# Mutating a nanobody against a Desulfacinum infernum protein

The target is a putative zinc- or iron-chelating domain-containing protein from Desulfacinum infernum.

Target sequence: MSRKSYGAPDFTLEDLYAMIPEMQCIDGCTECCRRFGVPSRTPLEDARIREYLASQGRTVLPAQGTTCPYLTDRGCTIYPVRPFTCRLFGTSPNYLCPHGARPLELLHEDLEAEIFARYQDFFHRGA

Starting nanobody (VHH) sequence: QVQLQESGGGLVQPGGSLRLSCAASGRTFSSARHSWFRQAPGKEREFVAVAFFKFGLSFYADSVQGRFTVSRDDAKNTVYLQMNSLKPEDTAVYYCAISQLDRYGGRYSYWGQGTQVTVSS

Co-folded model of the target and the binder:
């Protein structure tokens, strides 16, 4: 695999998220939202979440044990801006859903490597 | 709304080539995920290829790596799957798919109806 320029100015979070396959979750399942607490996120993702919350008159929420504080009876309240880790879970052989939910396409090894390389750059592209 | 139509399937001898087309109607985004899948009778659907044309990236299933190539004609809003050195195990209905995100993170997926490829002597 040839090397690629990571974090190029025209490569966005939306471009990164589009590389991740869509999960076909079990209807009503929120078990992953109860396992990881506050989702890990890059500075750029954090800014994106704060902006989304502010547009709704809301602010960031503190951790509440292993249950994501953004989970409600109606599901994830930050779903449109959910960070990389929430989108990735279940899509890779390295991060399979324990309840058997699968995407239409499990991440191929080379694609997964490309995704993580690009994701790592966003840890260094902070606010 | 996007509608996809595959074409270019048919009967070919082992070692032959075919080019499949996936013509899209409607708006496709430059960041869209373009995929090809295939399904042989009695088997589960199998990933074939994925491309992210904005960045010149494409990835292939191991079984087709080096034989299949994805490309796009922007003027025709059409994606191609060039299949070379075809083998009997490539026999399947081939489907193209597009997945794209809206500004609110909603993912919309669109599928073609499929085109039959048969590799037989």
């Amino acid at each position: 695999m040839s090397r690629k320029s990571y974090g190029a100015p025209d490569f966005t979070l939306e471009d990164l998220y589009a590389m991740i396959p869509e999960m076909q979750c079990i209807d009503g399942c929120t078990e992953c939202c109860r396992r990881f607490g506050v989702p890990s996120r890059t500075p750029l993702e954090d800014a994106r979440i704060r902006e989304y919350l502010a547009s709704q008159g809301r602010t960031v929420l503190p951790a509440q044990g292993t249950t994501c504080p953004y989970l409600t009876d109606r599901g994830c309240t930050i779903y449109p801006v959910r960070p990389f880790t929430c989108r990735l879970f279940g899509t890779s052989p390295n991060y399979l859903c324990p309840h058997g939910a699968r995407p239409l396409e499990l991440l191929h090894e080379d694609l997964e490597a490309e995704i993580f390389a690009r994701y790592q750059d966003f840890f260094h592209r902070g606010a | 709304q996007v509608q996809l139509q595959e074409s270019g399937g048919g009967l070919v001898q082992p070692g032959g080539s075919l080019r499949l087309s996936c013509a899209a109607s409607g708006r496709t985004f430059s960041s869209a995920r373009h995929s090809w899948f295939r399904q042989a009778p009695g088997k589960e659907r199998e990933f074939v290829a994925v491309a992210f044309f904005k960045f010149g990236l494409s990835f292939y299933a191991d079984s087709v790596q080096g034989r299949f190539t994805v490309s796009r004609d922007d003027a025709k809003n059409t994606v191609y799957l060039q299949m070379n050195s075809l083998k009997p195990e490539d026999t399947a209905v081939y489907y193209c798919a597009i997945s794209q995100l809206d500004r609110y993170g909603g993912r919309y997926s669109y599928w073609g109806q499929g085109t039959q490829v048969t590799v037989s002597s």

Numbering runs sequentially along each chain rather than by an antibody scheme. All structures and outcomes here are computed predictions, untested by experiment.

The site includes two stretches of the target, Asp10 to Glu22 and Leu104 to Glu114, both mixing acidic and nonpolar residues. The binder's Arg33 in CDR1 and Phe52 in CDR2 bridge them. CDR3 meets the first stretch, while framework residues Phe37, Phe47 and Trp111 cover target Leu104 and Glu105.

## Round 1: Ser35 to Tyr, Leu57 to Val

Provided both mutations are present, the binder's hold is predicted to loosen sharply relative to the start. Ser35 in CDR1 originally grazes target Glu105, and Leu57 in CDR2 rests against target Glu114. Tyrosine may crowd the first site, or valine fall short at the second, but the variant cannot be placed reliably.

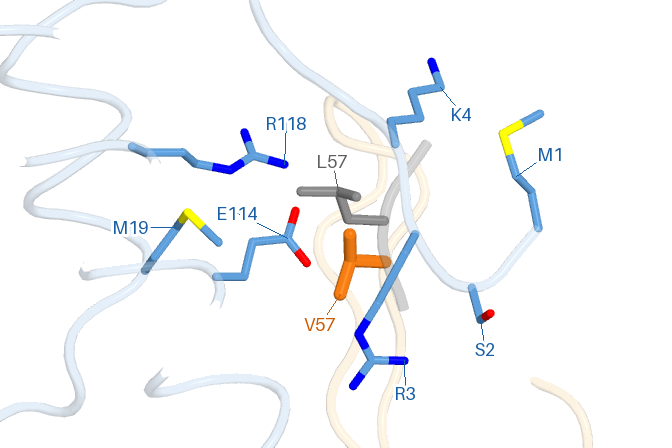
Leu57 to Val near target Glu114 and Arg118, with the old side chain gray, the new one orange and target residues blue. These views use one predicted model apiece and draw its polar contacts as dashes; the text counts only contacts that most of the models share.

## Round 2: Phe52 to Leu, Phe55 to Asn, Leu57 to Glu

For this CDR2 variant, predicted binding is far worse than at the start, with no dependable pose. Phe52 originally lies against target Met19 and Leu111, and Phe55 against target Asp10, Phe11 and Asp15. Removing both rings plausibly costs nonpolar packing, while Glu57 could repel target Glu114.

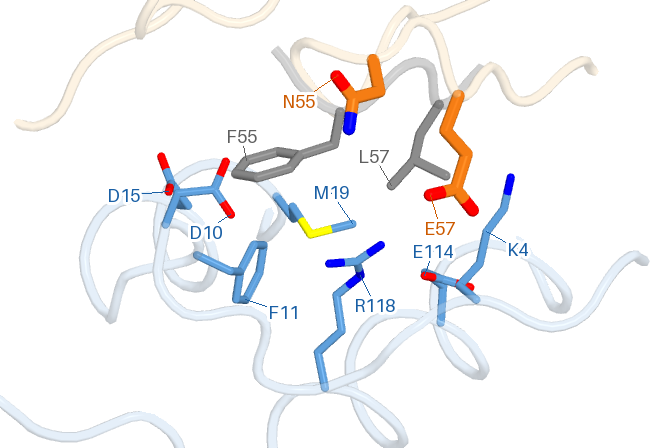
Phe55 to Asn and Leu57 to Glu, overlaid on the earlier pose, near target Phe11, Asp15 and Glu114.

## Round 3: Arg33 to Ile, Phe52 to Leu, Leu101 to Ile

This change badly hurts predicted binding and leaves the pose uncertain. In the starting design, Arg33 hydrogen-bonds to the backbone of target Ala18 and Met19 and forms a salt bridge with target Glu105. An isoleucine side chain can do neither. Shrinking Phe52, or reshaping CDR3's Leu101 against target Tyr17 and Ala18, may add to the loss.

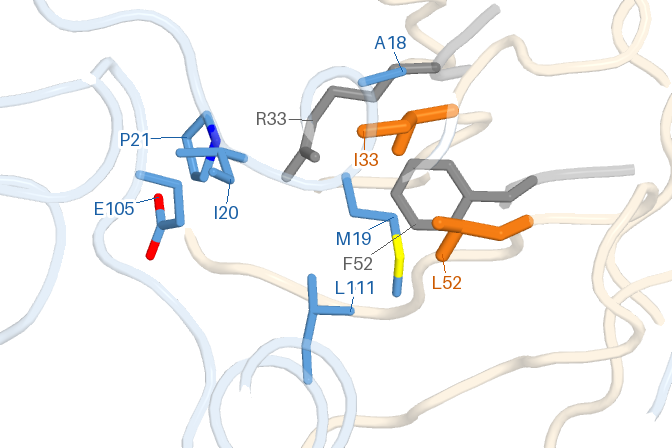
Arg33 to Ile and Phe52 to Leu near target Met19, Glu105 and Leu111.

## Round 4: Ser31 to Leu, Phe55 to Leu

Swap in these leucines and the modelled binder ends up much weaker than the start. Ser31 in CDR1 lightly touches target Asp15 and Ala18, where leucine may be too bulky. Without a trustworthy pose, that effect cannot be separated from losing the Phe55 ring.

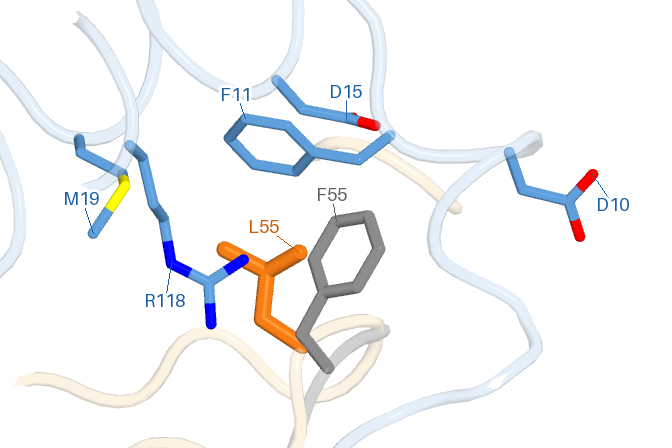
Phe55 to Leu near target Asp10, Phe11 and Asp15.

## Round 5: Phe29 to Ser, Gly106 to Met

This pair seems to help predicted binding. Gly106 in CDR3 has no stable partner, whereas Met106 reaches target Tyr79 and Pro80, whose rings suit a flexible nonpolar chain. Position 29 in CDR1 makes no lasting contact either way. Elsewhere, Ser31 gains a hydrogen bond to target Asp15, and Leu101 meets target Glu14. Either mutation may contribute, and both carry forward.

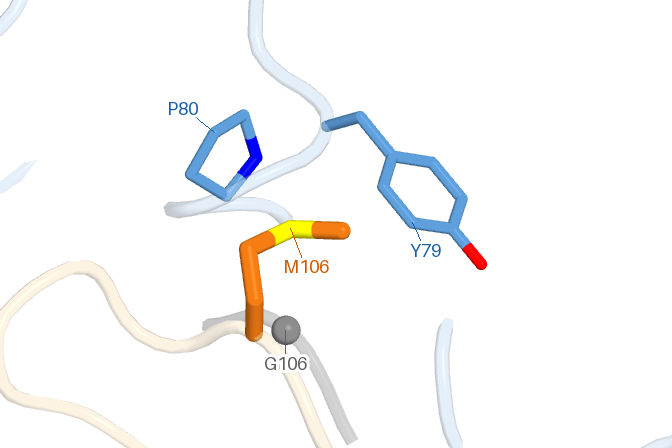
Gly106 to Met beside target Tyr79 and Pro80.

## Round 6: Leu57 to Gly, Arg107 to Tyr

With these mutations, the binder is expected to hold far less firmly than the best design so far. Tyr107 in CDR3 preserves arginine's hydrogen bonds to the backbone of target Tyr17 and Ile20, although binder Ser109 loses its bond to target Glu22. Gly57 gives up the packing against target Glu114, a plausible cause of the decline.

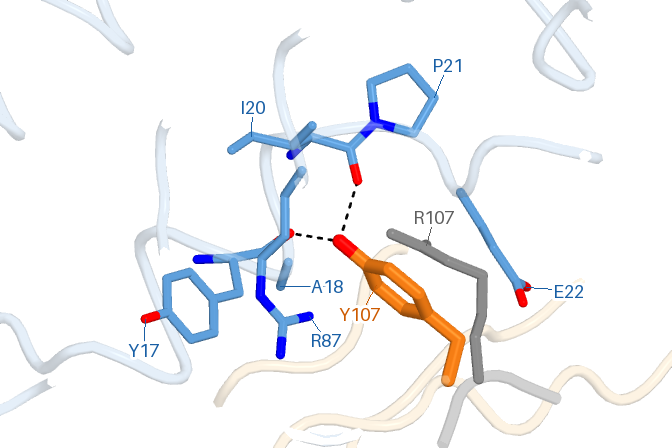
Arg107 to Tyr near target Tyr17, Ile20 and Glu22.

## Round 7: Arg33 to Gln, Val50 to Pro, Gly105 to Lys

Once all three are present, the predicted hold loosens greatly and no clear pose emerges. Glutamine may not reach the target backbone as Arg33 does. Proline could distort CDR2 where Val50 brushes target Leu111, and Lys105 in CDR3 would bring positive charge near target Arg48 and Arg87. The round 5 design stays.

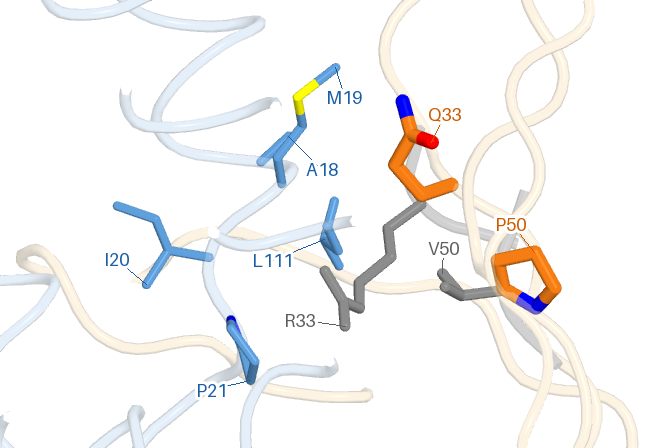
Arg33 to Gln and Val50 to Pro, overlaid on the earlier pose, near target Ala18, Met19 and Leu111.

## Round 8: Phe55 to Leu, Ser58 to Thr, Arg107 to Tyr

For this variant, the interface is predicted to bind better, and all three mutations are kept. Leu55 retains contact with target Phe11 and Asp15 and adds nonpolar Met19. Tyr107 again preserves the backbone bonds while Ser109 loses its bond. Position 58 in CDR2 has no steady partner before or after, but binder Ser29 and Ser31 now engage target Glu14.

Leu55 and Tyr107 are thus acceptable here, suggesting that their companions, Leu31 and Gly57, are the liabilities in rounds 4 and 6.

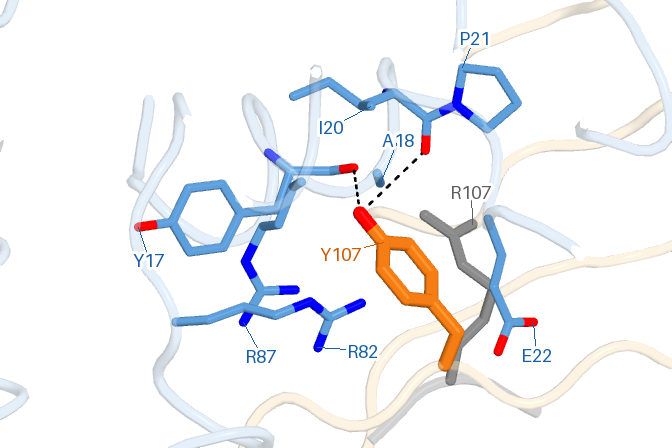
Arg107 to Tyr among target Tyr17, Ile20, Glu22 and Arg82.

## Round 9: Ser31 to Gly, Leu55 to Tyr

The change severely hurts computed binding relative to round 8. Gly31 loses serine's hydrogen bond to target Asp15 and its packing against Glu14. Tyr55 makes its own bond to target Asp15 but leaves Met19. Binder Ser29 also loses its bond to target Glu14, so the new polar contact apparently cannot repay the wider losses.

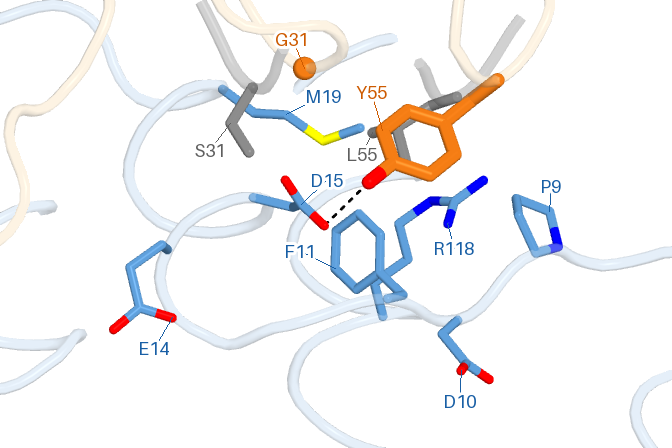
Leu55 to Tyr and Ser31 to Gly near target Glu14, Asp15 and Met19.

## Round 10: Arg33 to Met, Met106 to Trp

Introduce this pair and the binder is predicted to end up far weaker, with no reliable placement. Met33 lacks the charged group that ties arginine to the target backbone and Glu105. Tryptophan may also fit target Tyr79 and Pro80 less readily than flexible Met106. Neither is kept.

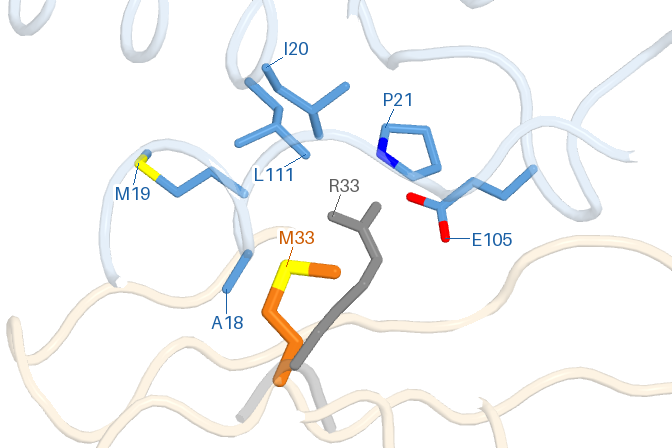
Arg33 to Met, overlaid on the earlier pose, near target Ala18, Met19 and Glu105.

## Round 11: Leu55 to Phe, Met106 to Glu

These mutations seem to hurt greatly in the model, and the pose shifts. Glu106 forms a salt bridge with target Arg82 but loses Pro80. Phe55 trades target Met19 for Ala8, and binder Lys54 loses its bond to the backbone of target Asp10. The new charge pair apparently fails to offset the rearrangement, and the round 8 design stays.

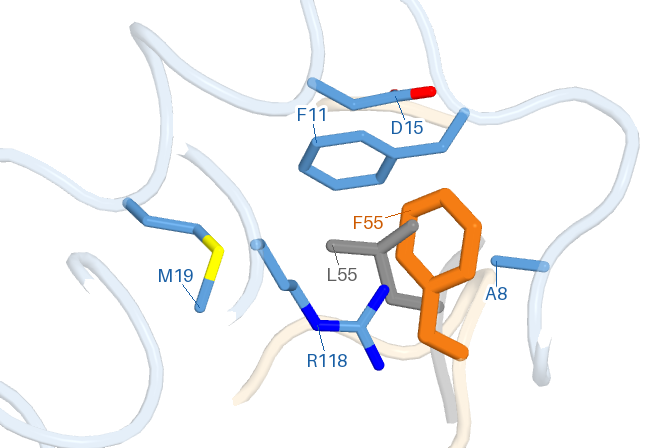
Leu55 to Phe near target Ala8, Phe11, Asp15 and Met19.

## Round 12: Gly56 to Asp, Ser99 to Thr

With this pair, the binder is predicted to hold more firmly, becoming the best design so far. Neither position 56 in CDR2 nor 99 in CDR3 touches the target consistently, before or after, so the contacts do not explain the gain.

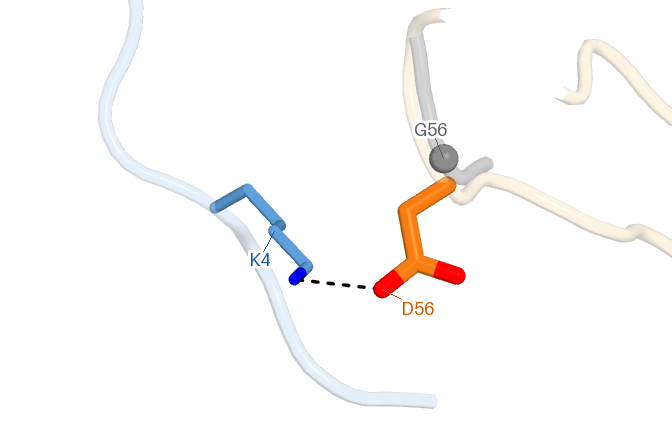
Gly56 to Asp with target Lys4.

## Round 13: Phe52 to Met, Leu101 to Tyr

Provided both are present, the expected hold is much looser than in round 12, and the pose is unresolved. Methionine may not replace the flat Phe52 ring against target Met19 and Leu111. Tyrosine may be too large where Leu101 fits against target Glu14, Tyr17 and Ala18.

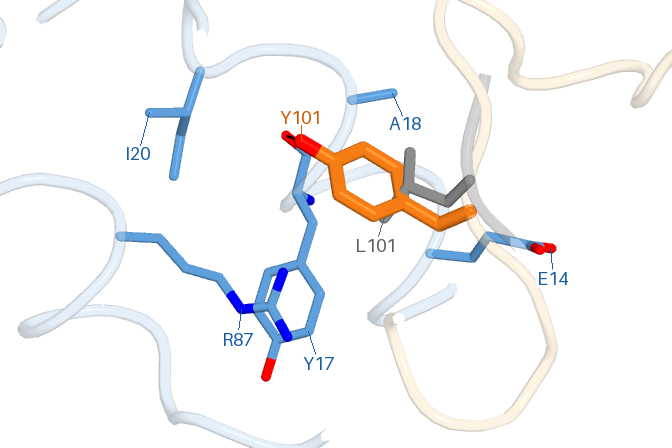
Leu101 to Tyr near target Glu14, Tyr17 and Ala18.

## Round 14: Phe52 to Leu, Tyr107 to Leu

For this variant, modelled binding is far worse, without a convincing pose. Leucine's side chain cannot reproduce the hydrogen bonds from Tyr107 to the backbone of target Tyr17 and Ile20, and position 52 again loses its ring. Either could be responsible, and both mutations are dropped.

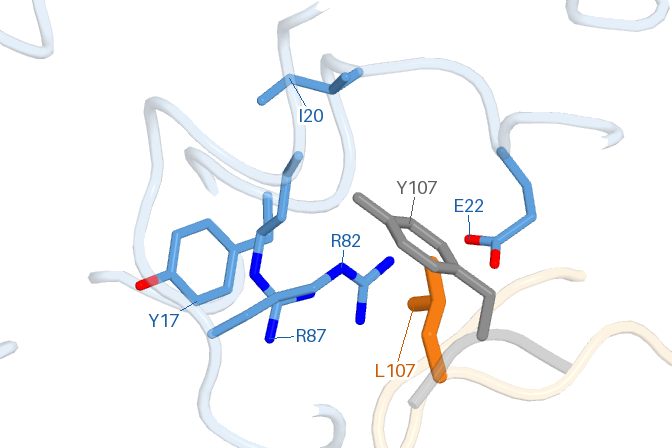
Tyr107 to Leu near target Tyr17, Ile20 and Glu22.

## Round 15: Tyr104 to Arg, Gly105 to Ala, Tyr107 to Lys

This CDR3 change strongly hurts predicted binding. Tyr104 lies against target Tyr52, Pro80 and Val81, and backbone hydrogen bonds link binder positions 104 and 105 to target Arg48 and Arg87, respectively. Arg104 and Ala105 retain only glancing contacts. Lys107 keeps the backbone bonds but loses packing against target Tyr17 and Glu22. The target's nearby arginines may also repel the added positive charge.

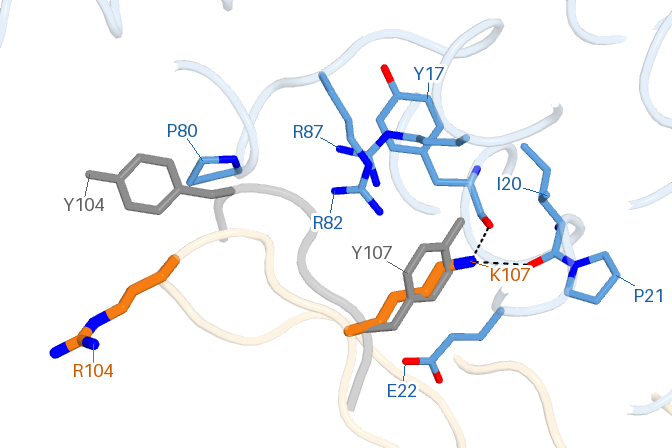
Tyr107 to Lys and Tyr104 to Arg near target Tyr17, Glu22, Pro80 and Arg87.

## The resulting design

The round 12 design is best overall, with far better predicted binding than the start. It carries Phe29 to Ser, Phe55 to Leu, Gly56 to Asp, Ser58 to Thr, Ser99 to Thr, Gly106 to Met and Arg107 to Tyr.

Final sequence: QVQLQESGGGLVQPGGSLRLSCAASGRTSSSARHSWFRQAPGKEREFVAVAFFKLDLTFYADSVQGRFTVSRDDAKNTVYLQMNSLKPEDTAVYYCAITQLDRYGMYYSYWGQGTQVTVSS

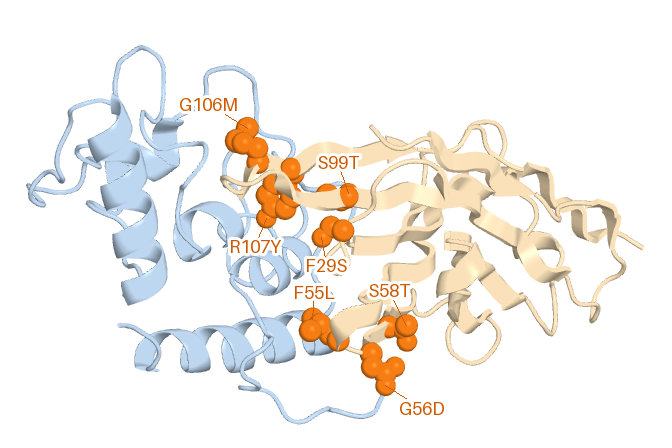
The final complex, with the target pale blue, the binder pale orange and side chains that differ from the start as orange spheres.

## What this target wants

No mutation is tried alone, so these preferences are inferences. The predictions favor side chains that hydrogen-bond to the target backbone from Tyr17 to Ile20: binder Arg33, which also pairs with target Glu105, and Tyr107 or Arg107, which also supply packing. Small polar Ser29 and Ser31 suit target Glu14 and Asp15.

Around these, the predictions favor nonpolar contact, with binder Phe52 and Leu55 on target Met19, Leu57 along target Glu114, Leu101 on target Tyr17 and Ala18, and Tyr104 and Met106 around target Pro80. They disfavor combinations that neutralize binder Arg33, remove the Phe52 ring, shorten Leu57, replace Ser31 or put charges at positions 104 to 106. A new hydrogen bond or salt bridge appears to be a poor trade when it costs established packing.